The target is a pectinesterase inhibitor domain-containing protein.

Target sequence: MATQTLKLHLLLLIIIFTTLSTSHARPIPIHDVNFIQNTCKNTQNPSFCVSTLQSDKRSINVTTVDALAGISLGITVSDAESTLSTINDLAEKSPGTALEEDLHVCAQLYSNAIDDLHDAIDQLNSKEYDAAATTVDQAGDAPDSCEAAFTDGVKSPVTDRDKRVKDLCGLSVDLLDLLSS

Starting minibinder sequence: DDDDDDRRGRRRERRRRNLRVLLILFIKMLIRFLANPGSPEETKENLRRLYKLFEAAYEAIKKDADDDDDHHEEDKRDLKFIEKMMKIIEELLA

The two are predicted to dock like this:
Amino acid sequence: MATQTLKLHLLLLIIIFTTLSTSHARPIPIHDVNFIQNTCKNTQNPSFCVSTLQSDKRSINVTTVDALAGISLGITVSDAESTLSTINDLAEKSPGTALEEDLHVCAQLYSNAIDDLHDAIDQLNSKEYDAAATTVDQAGDAPDSCEAAFTDGVKSPVTDRDKRVKDLCGLSVDLLDLLSS
Amino acid sequence: DDDDDDRRGRRRERRRRNLRVLLILFIKMLIRFLANPGSPEETKENLRRLYKLFEAAYEAIKKDADDDDDHHEEDKRDLKFIEKMMKIIEELLA
């Protein structure tokens, strides 16, 4: 009874260890890691490209630049939407101020940029890569315009967010340009 | 089809909304420039950024424009408007 129970526990531990080792030793496919790194070498900021794409679970098992561009655009849309939400929250906290007025300008710019980014995703899905790159480049103007909106001694409260959205637009353009040949 | 026409119409409307925002920003810069004739370098740098944004808007409209398009006259007016804004900025920065 005790010997049989101990053998079963040892067998279960071996099975658990081998399954955990197999799952744990089943790394990200070498092709996926090398593919992202090799693709990113052709972008203007390879380290930002790698860190951005590898941070997203959707890049696992991706082996086409088309799919990487789609993931990059999705990240860009999500960051632009988060930035718009922050802009709106800050505007609600600053009623009747010059800051609120400048933030409303930024909100309009980001709302239009998000619509552009959705059109760029549609263009990518239709394999219109040059058109998609142009559309993303236009959306990438919104962060710069938002920064320009803060005048008369008003400091932008979203400079870091504007920089990140601009950088993500640039990454997406770089990936789309690789597809345009 | 209808989806392509809807997307093209939405894109044209967004470009016109962005032009209105750029105009608002330009008017803000113009007021500041005229109130302080020796404008700080920050104001001049913002005018240079606006110039590039107007230039990008110009190229976007030109790329989509077609002489046979039903919206040809609207696009021509928008392009002329952008050209005038860019010229005014050039004169302010001279």
């Amino acid at each position: 009874m005790a010997t049989q129970t101990l053998k079963l526990h040892l067998l279960l531990l071996i099975i658990i260890f081998t399954t955990l080792s197999t799952s744990h030793a089943r790394p990200i496919p070498i092709h996926d890691v090398n593919f992202i790194q090799n693709t990113c070498k052709n972008t203007q900021n390879p380290s930002f490209c790698v860190s951005t794409l590898q941070s997203d679970k959707r890049s696992i098992n991706v082996t086409t630049v088309d799919a990487l561009a789609g993931i990059s655009l999705g990240i860009t849309v999500s960051d632009a939407e988060s930035t718009l939400s922050t802009i709106n929250d800050l505007a609600e906290k600053s009623p009747g101020t010059a800051l609120e007025e400048d933030l409303h300008v930024c909100a309009q710019l980001y709302s239009n940029a998000i619509d552009d980014l959705h059109d760029a995703i549609d263009q990518l899905n239709s394999k219109e890569y040059d058109a998609a790159a142009t559309t993303v480049d236009q959306a990438g103007d919104a962060p710069d315009s938002c920064e320009a909106a803060f005048t008369d001694g008003v400091k932008s409260p979203v400079t870091d967010r504007d920089k990140r959205v601009k950088d993500l637009c640039g990454l997406s353009v770089d990936l789309l340009d690789l597809l345009s040949s | 089809d209808d989806d392509d026409d809807d997307r093209r119409g939405r894109r044209r409307e967004r470009r016109r909304r962005n032009l209105r925002v750029l105009l608002i920003l330009f008017i803000k810069m113009l007021i500041r420039f005229l109130a302080n004739p020796g404008s700080p370098e920050e104001t001049k740098e913002n005018l240079r950024r606006l110039y590039k944004l107007f230039e990008a808007a110009y190229e976007a409209i030109k790329k989509d424009a077609d002489d046979d398009d039903d919206h040809h006259e609207e696009d021509k007016r928008d392009l002329k408007f952008i050209e005038k804004m860019m010229k005014i900025i050039e004169e302010l920065l001279a």

All structures and effects on binding described here are computational predictions, not measurements.

## Trial 1: Asn18

The first substitution is asparagine 18 to aspartate, in binder helix 1, where the asparagine hydrogen-bonds to target Asn112. It is predicted to help binding, and the variant becomes the incumbent. Asp18 keeps the hydrogen bond, while binder Arg15 gains a salt bridge to target Asp116 and binder Arg17 loses one to target Asp115. The benefit may therefore be indirect.

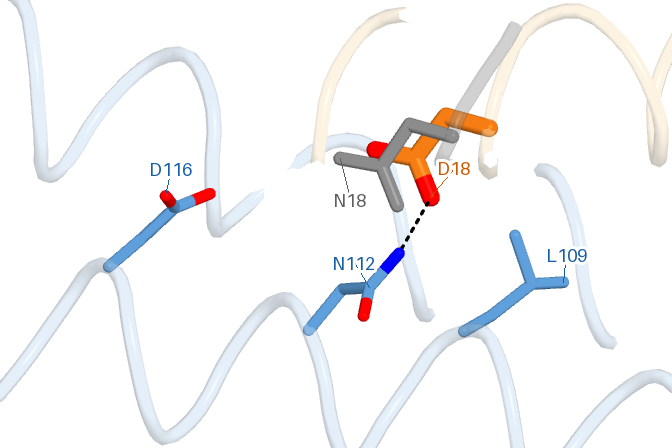
Asparagine 18 to aspartate, with the old side chain in gray, the new one in orange and target Leu109, Asn112 and Asp116 in blue. Here and below, any dashes link polar atoms that lie close in one sampled model; a bond that most other predictions lack is treated as absent in the text.

## Trial 2: Arg14

Binder Arg14, in helix 1, lies against target Asn112, Asp115 and Asp116 and forms salt bridges with Asp116 and Asp119. Changing arginine 14 to phenylalanine is expected to make binding weaker than the incumbent's. The binder shifts, and the ring settles against target Gln108, Ser111 and Asn112. An aromatic surface probably cannot replace the charge pairing.

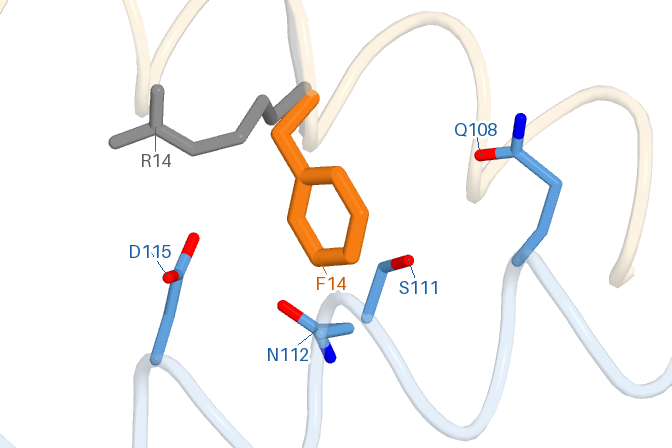
Arginine 14 to phenylalanine beside target Gln108, Ser111, Asn112 and Asp115, with the old binder superposed on the new pose.

## Trial 3: Arg14

Arginine 14 to glutamate reverses the charge facing the same target aspartates. The predicted result is much poorer binding. No reliable arrangement of the complex emerges, plausibly because a carboxylate both forfeits the salt bridges and repels this acidic patch.

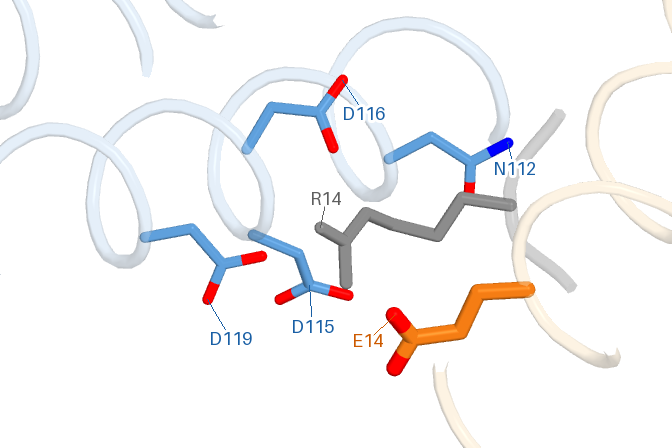
Arginine 14 to glutamate, with target Asn112, Asp115, Asp116 and Asp119.

## Trial 4: Met29

Consider methionine 29 to glutamine, at a helix 1 position that rests on target Thr151. It hurts modelled binding. Gln29 only grazes target Ala148, and binder Arg15 loses its salt bridge to target Asp116. A polar amide seems less suited than methionine to packing on this small, partly nonpolar surface.

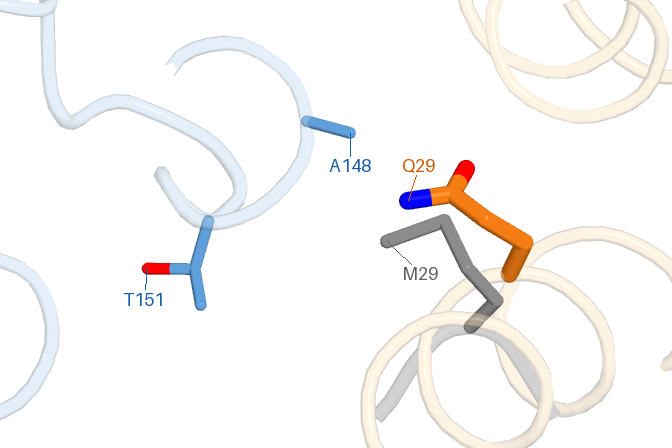
Methionine 29 to glutamine, with target Ala148 and Thr151.

## Trial 5: Arg11

Binder Arg11, in helix 1, makes only marginal contact with target Gln123 and Gln138. With arginine 11 changed to glutamine, the design is predicted to bind more strongly and becomes the incumbent. Gln11 hydrogen-bonds to target Thr135. Binder Arg7 gains packing with target Gln123, and binder Lys63 pairs with target Asp130, although the binder's Arg15 salt bridge is lost. The shorter amide may find a partner more readily than arginine does here.

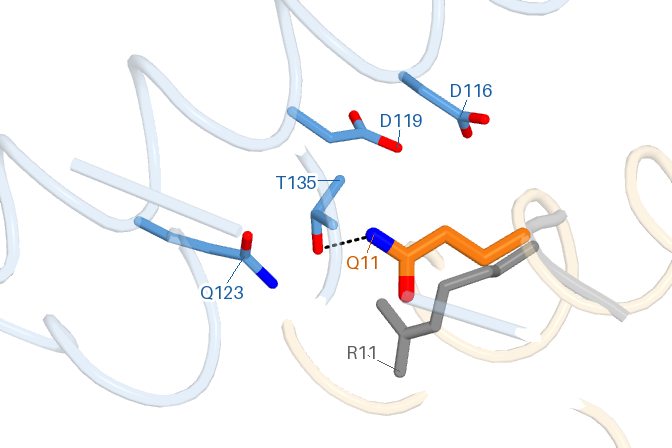
Arginine 11 to glutamine beside target Asp116, Asp119, Gln123 and Thr135, with the old binder superposed on the new pose.

## Trial 6: Ala56

Alanine 56 to leucine enlarges a helix 2 residue that just reaches target Asp141. The computed outcome is far weaker binding. The binder can no longer be placed with confidence, which suggests that the incumbent's orientation leaves little room for a bulky side chain here.

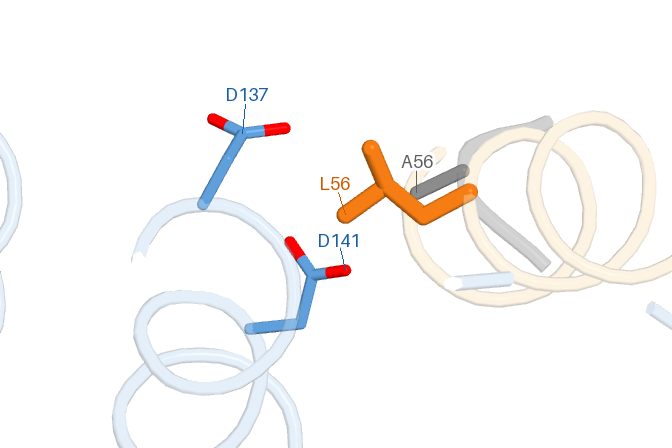
Alanine 56 to leucine beside target Asp137 and Asp141, with the variant superposed on the earlier pose.

## Trial 7: Arg10

This trial concerns arginine 10 to glutamine, in helix 1, where the arginine forms a salt bridge with target Asp119. It is predicted to impair binding. Gln10 finds no lasting partner and the binder moves: its Arg7 leaves target Asp119 for Glu128, and its Arg17 pairs with target Asp116. The original charge pair probably helps hold the helix in register.

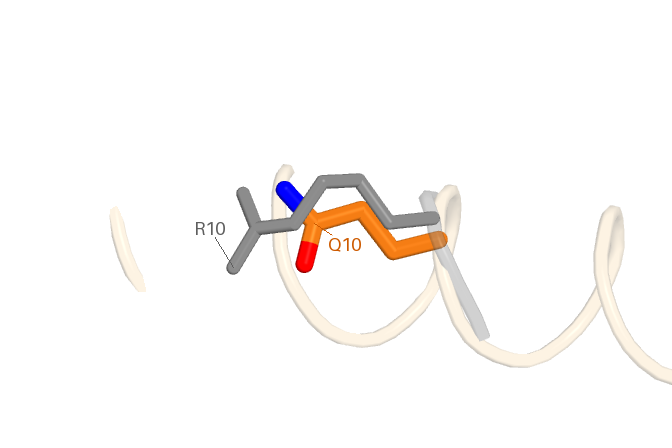
Arginine 10 to glutamine, with the old binder superposed on the new pose and no target residue near enough to draw.

## Trial 8: Arg14, Val21 and Leu34

Helix 1 receives arginine 14 to tyrosine, valine 21 to asparagine and leucine 34 to tyrosine. Arg14 pairs with target Asp116 and Asp119, Val21 sits against target Leu109, and Leu34 has no persistent target contact. So edited, the design is expected to bind much less strongly. The complex is poorly defined. Losing the arginine's charge and the valine's nonpolar surface could both contribute, but their effects cannot be separated.

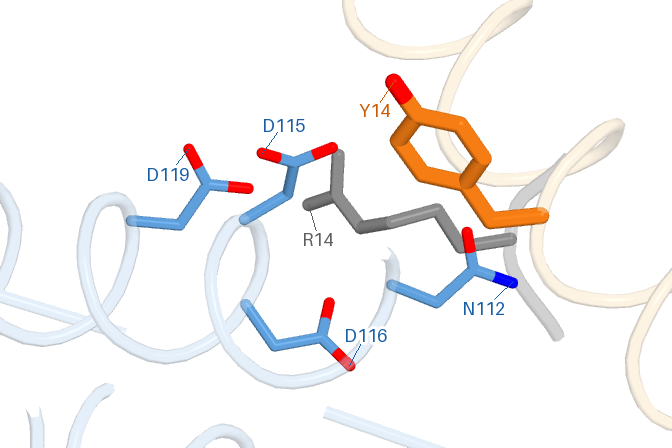
Arginine 14 to tyrosine beside target Asn112, Asp115, Asp116 and Asp119, with the variant superposed on the earlier pose.

## Trial 9: Arg17, Leu30 and Ala56

Arginine 17 to glutamine and leucine 30 to alanine, in helix 1, accompany alanine 56 to leucine in helix 2. Arg17 hydrogen-bonds to target Asn112, Leu30 lacks a regular target partner, and Ala56 skims target Asp141. The net prediction is poorer binding. Gln17 retains the hydrogen bond, and Leu56 meets target Asp144 and Ser145 in a shifted complex, while binder Leu25 and Arg49 lose their packing with target Ala148. The binder may move to accommodate the leucine, though no substitution is isolated here.

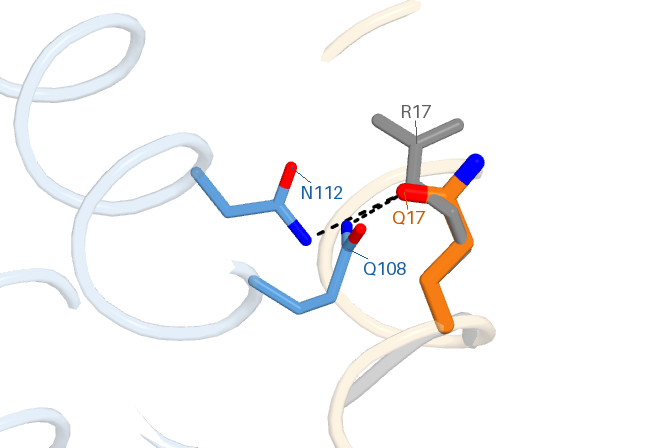
Arginine 17 to glutamine, with target Gln108 and Asn112.

## Trial 10: Arg14, Asn36 and Glu42

Here arginine 14 to glutamine joins two loop substitutions, asparagine 36 to arginine and glutamate 42 to lysine. Arg14 bridges to target Asp116 and Asp119, Asn36 makes no sustained target contact, and Glu42 lies near the like-charged target Asp152. The combination greatly harms predicted binding. No dependable binding mode is found. Loss of Arg14 is a likely contributor, given its earlier replacements, but the loop changes cannot be excluded.

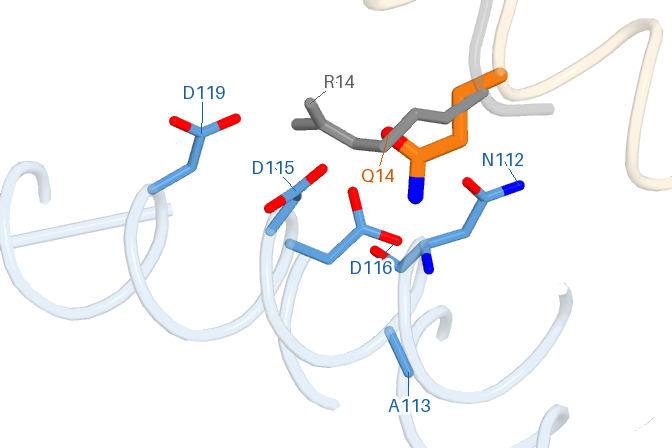
Arginine 14 to glutamine beside target Asn112, Ala113, Asp115, Asp116 and Asp119, with the variant superposed on the earlier pose.

## Trial 11: Leu25

Binder Leu25, in helix 1, covers target Ala148 and Ala149. If leucine 25 is changed to phenylalanine, the design is predicted to bind far more weakly. Its placement on the target becomes uncertain. Both side chains are hydrophobic, so the ring's size and rigidity are the likelier problem.

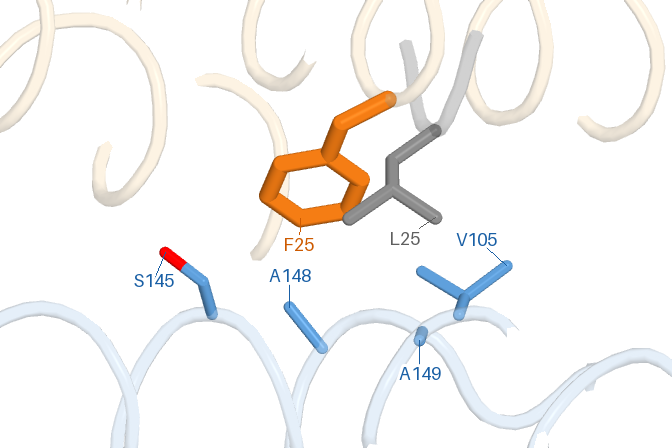
Leucine 25 to phenylalanine, with target Val105, Ser145, Ala148 and Ala149.

## Trial 12: Leu53

Leucine 53 to alanine shortens a helix 2 side chain lying across target Asp141, Asp144 and Ser145. The modelled result is reduced binding. Ala53 scarcely reaches target Asp141 and Ser145, and binder Leu25 and Arg49 lose packing against target Ala148. New contacts, including binder Asn46 with that alanine, apparently fail to make up for the leucine's bulk.

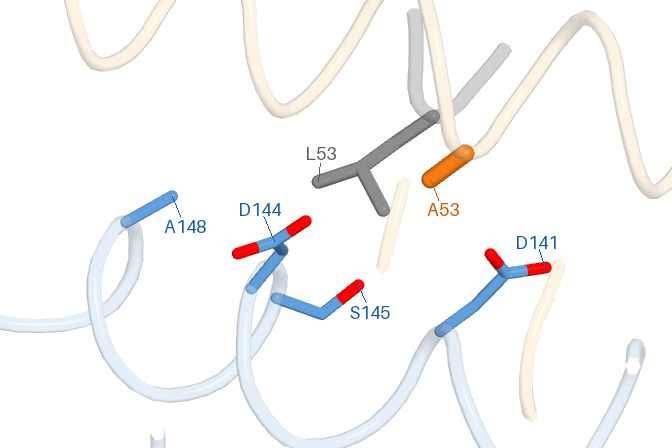
Leucine 53 to alanine, with target Asp141, Asp144, Ser145 and Ala148.

## Trial 13: Phe26, Leu34 and Arg49

Consider phenylalanine 26 to tyrosine, leucine 34 to phenylalanine and arginine 49 to phenylalanine together. The first two positions, in helix 1, do not consistently touch the target, whereas Arg49, in helix 2, rests against target Glu147 and Ala148. The set severely hurts computed binding. Without a trustworthy complex, contacts cannot explain why; either the interface or the binder's own packing may be disturbed.

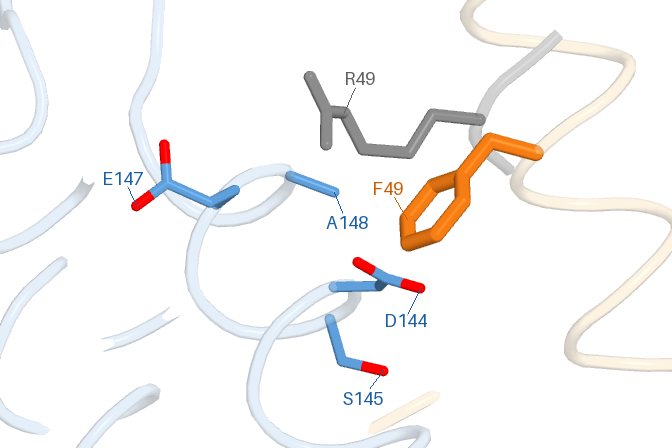
Arginine 49 to phenylalanine, with target Asp144, Ser145, Glu147 and Ala148.

## Trial 14: Leu25, Glu42 and Lys87

The substitutions are leucine 25 to isoleucine in helix 1, glutamate 42 to leucine in the loop and lysine 87 to alanine in helix 3. Leu25 contacts target Ala148 and Ala149, Glu42 is near target Asp152, and Lys87 has no stable target partner. With these changes the design is expected to bind more strongly, and all three are carried forward. Ile25 keeps the alanine contacts and adds target Val105, while Leu42 and Ala87 make no lasting target contact. Better nonpolar fit and relief of charge repulsion are both plausible, but neither is tested alone.

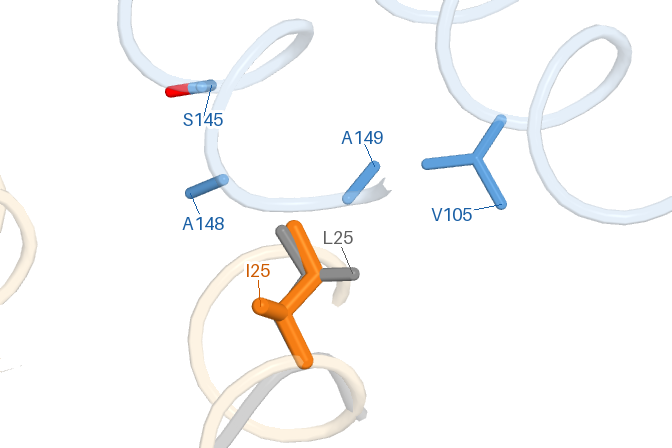
Leucine 25 to isoleucine, with target Val105, Ser145, Ala148 and Ala149.

## Trial 15: Leu22

Leucine 22 to glutamine places a polar group at a helix 1 position that only brushes target Ser145. The prediction is much poorer binding. No well-defined complex results. So slight a contact does not explain the loss; the leucine may instead support the packing of the binder's helices.

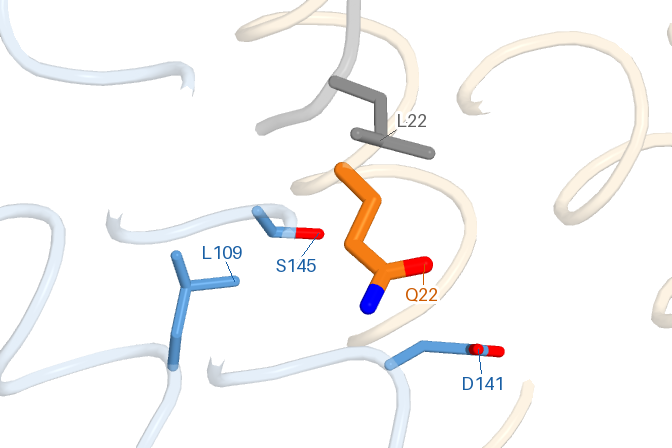
Leucine 22 to glutamine beside target Leu109, Asp141 and Ser145, with the variant superposed on the earlier pose.

## Trial 16: Arg15

Next is arginine 15 to glutamine, at a helix 1 position in light contact with target Gln138. It is predicted to hurt binding greatly. Gln15 keeps that light contact, but binder Asp18 now lies close to target Asp116, and binder Lys63 loses packing with target Thr134. Binder Thr43 gains a hydrogen bond to target Asp152. The arginine's charge may offset repulsion between nearby aspartates even without a persistent salt bridge.

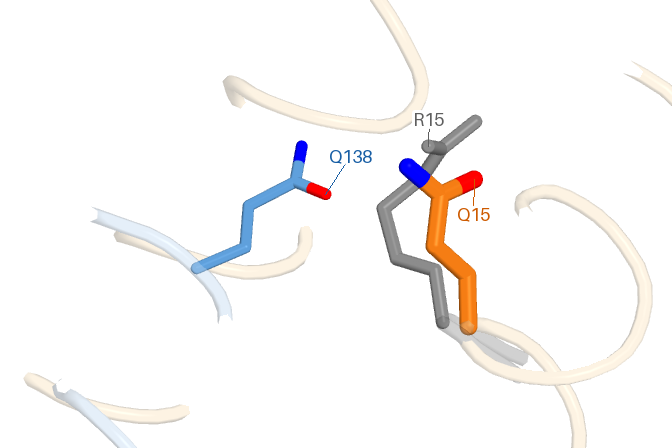
Arginine 15 to glutamine, with target Gln138.

## Trial 17: Arg17

In the incumbent, Arg17 of helix 1 only grazes target Gln108 and Asn112. Changing arginine 17 to glutamine is predicted to strengthen binding, and the substitution is kept. Gln17 hydrogen-bonds to target Asn112, and binder Gln11 to target Asp119, although binder Arg14 loses some packing with target Asp116. The compact amide appears to suit Asn112. This suggests that the loss in trial 9 arises from the accompanying substitutions or the different background.

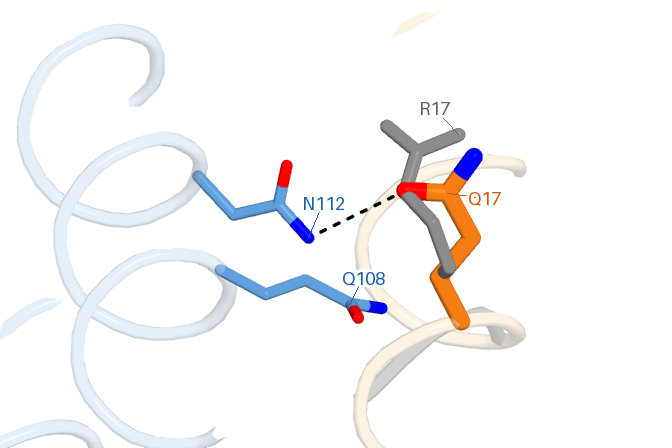
Arginine 17 to glutamine, with target Gln108 and Asn112.

## Best design and target preferences

The trial 17 variant is the best overall and is predicted to bind far better than the starting design. It carries the new residues Gln11, Gln17, Asp18, Ile25, Leu42 and Ala87.

Final sequence: DDDDDDRRGRQRERRRQDLRVLLIIFIKMLIRFLANPGSPELTKENLRRLYKLFEAAYEAIKKDADDDDDHHEEDKRDLKFIEKMMAIIEELLA

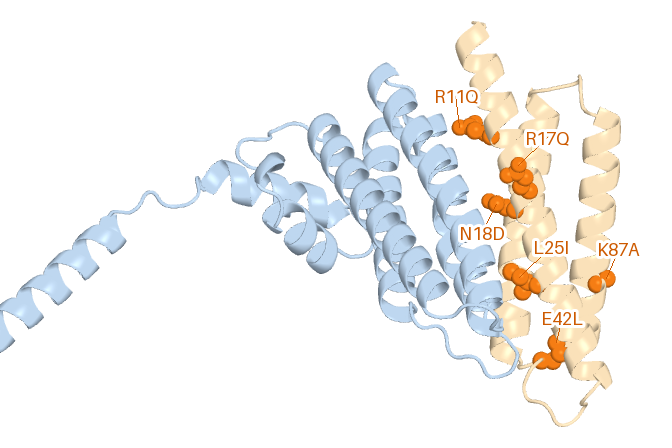
The final complex, with the target in pale blue, the binder in pale orange and side chains that differ from the start as orange spheres.

The predictions favor positive charge opposite target Asp116 and Asp119, supplied by binder Arg10 and Arg14 and probably supported by Arg15. Nearby they favor shorter hydrogen-bonding side chains: glutamine at binder position 11, and glutamine at 17 and aspartate at 18 facing target Asn112.

Farther along, they favor nonpolar side chains of moderate size, with binder Ile25 against target Ala148 and Ala149, binder Leu53 across target Asp141, Asp144 and Ser145, and binder Leu22 and Met29 retained. Binder Val21 on target Leu109, binder Arg49 on target Ala148 and the salt bridges of binder Lys28 and Lys63 also belong to the modelled interface, though none is tested alone.

The changes to avoid, on these predictions, are loss of arginine at binder position 10, 14 or 15, a polar amide at 22 or 29, an aromatic ring at 25, truncation at 53 and added bulk at 56.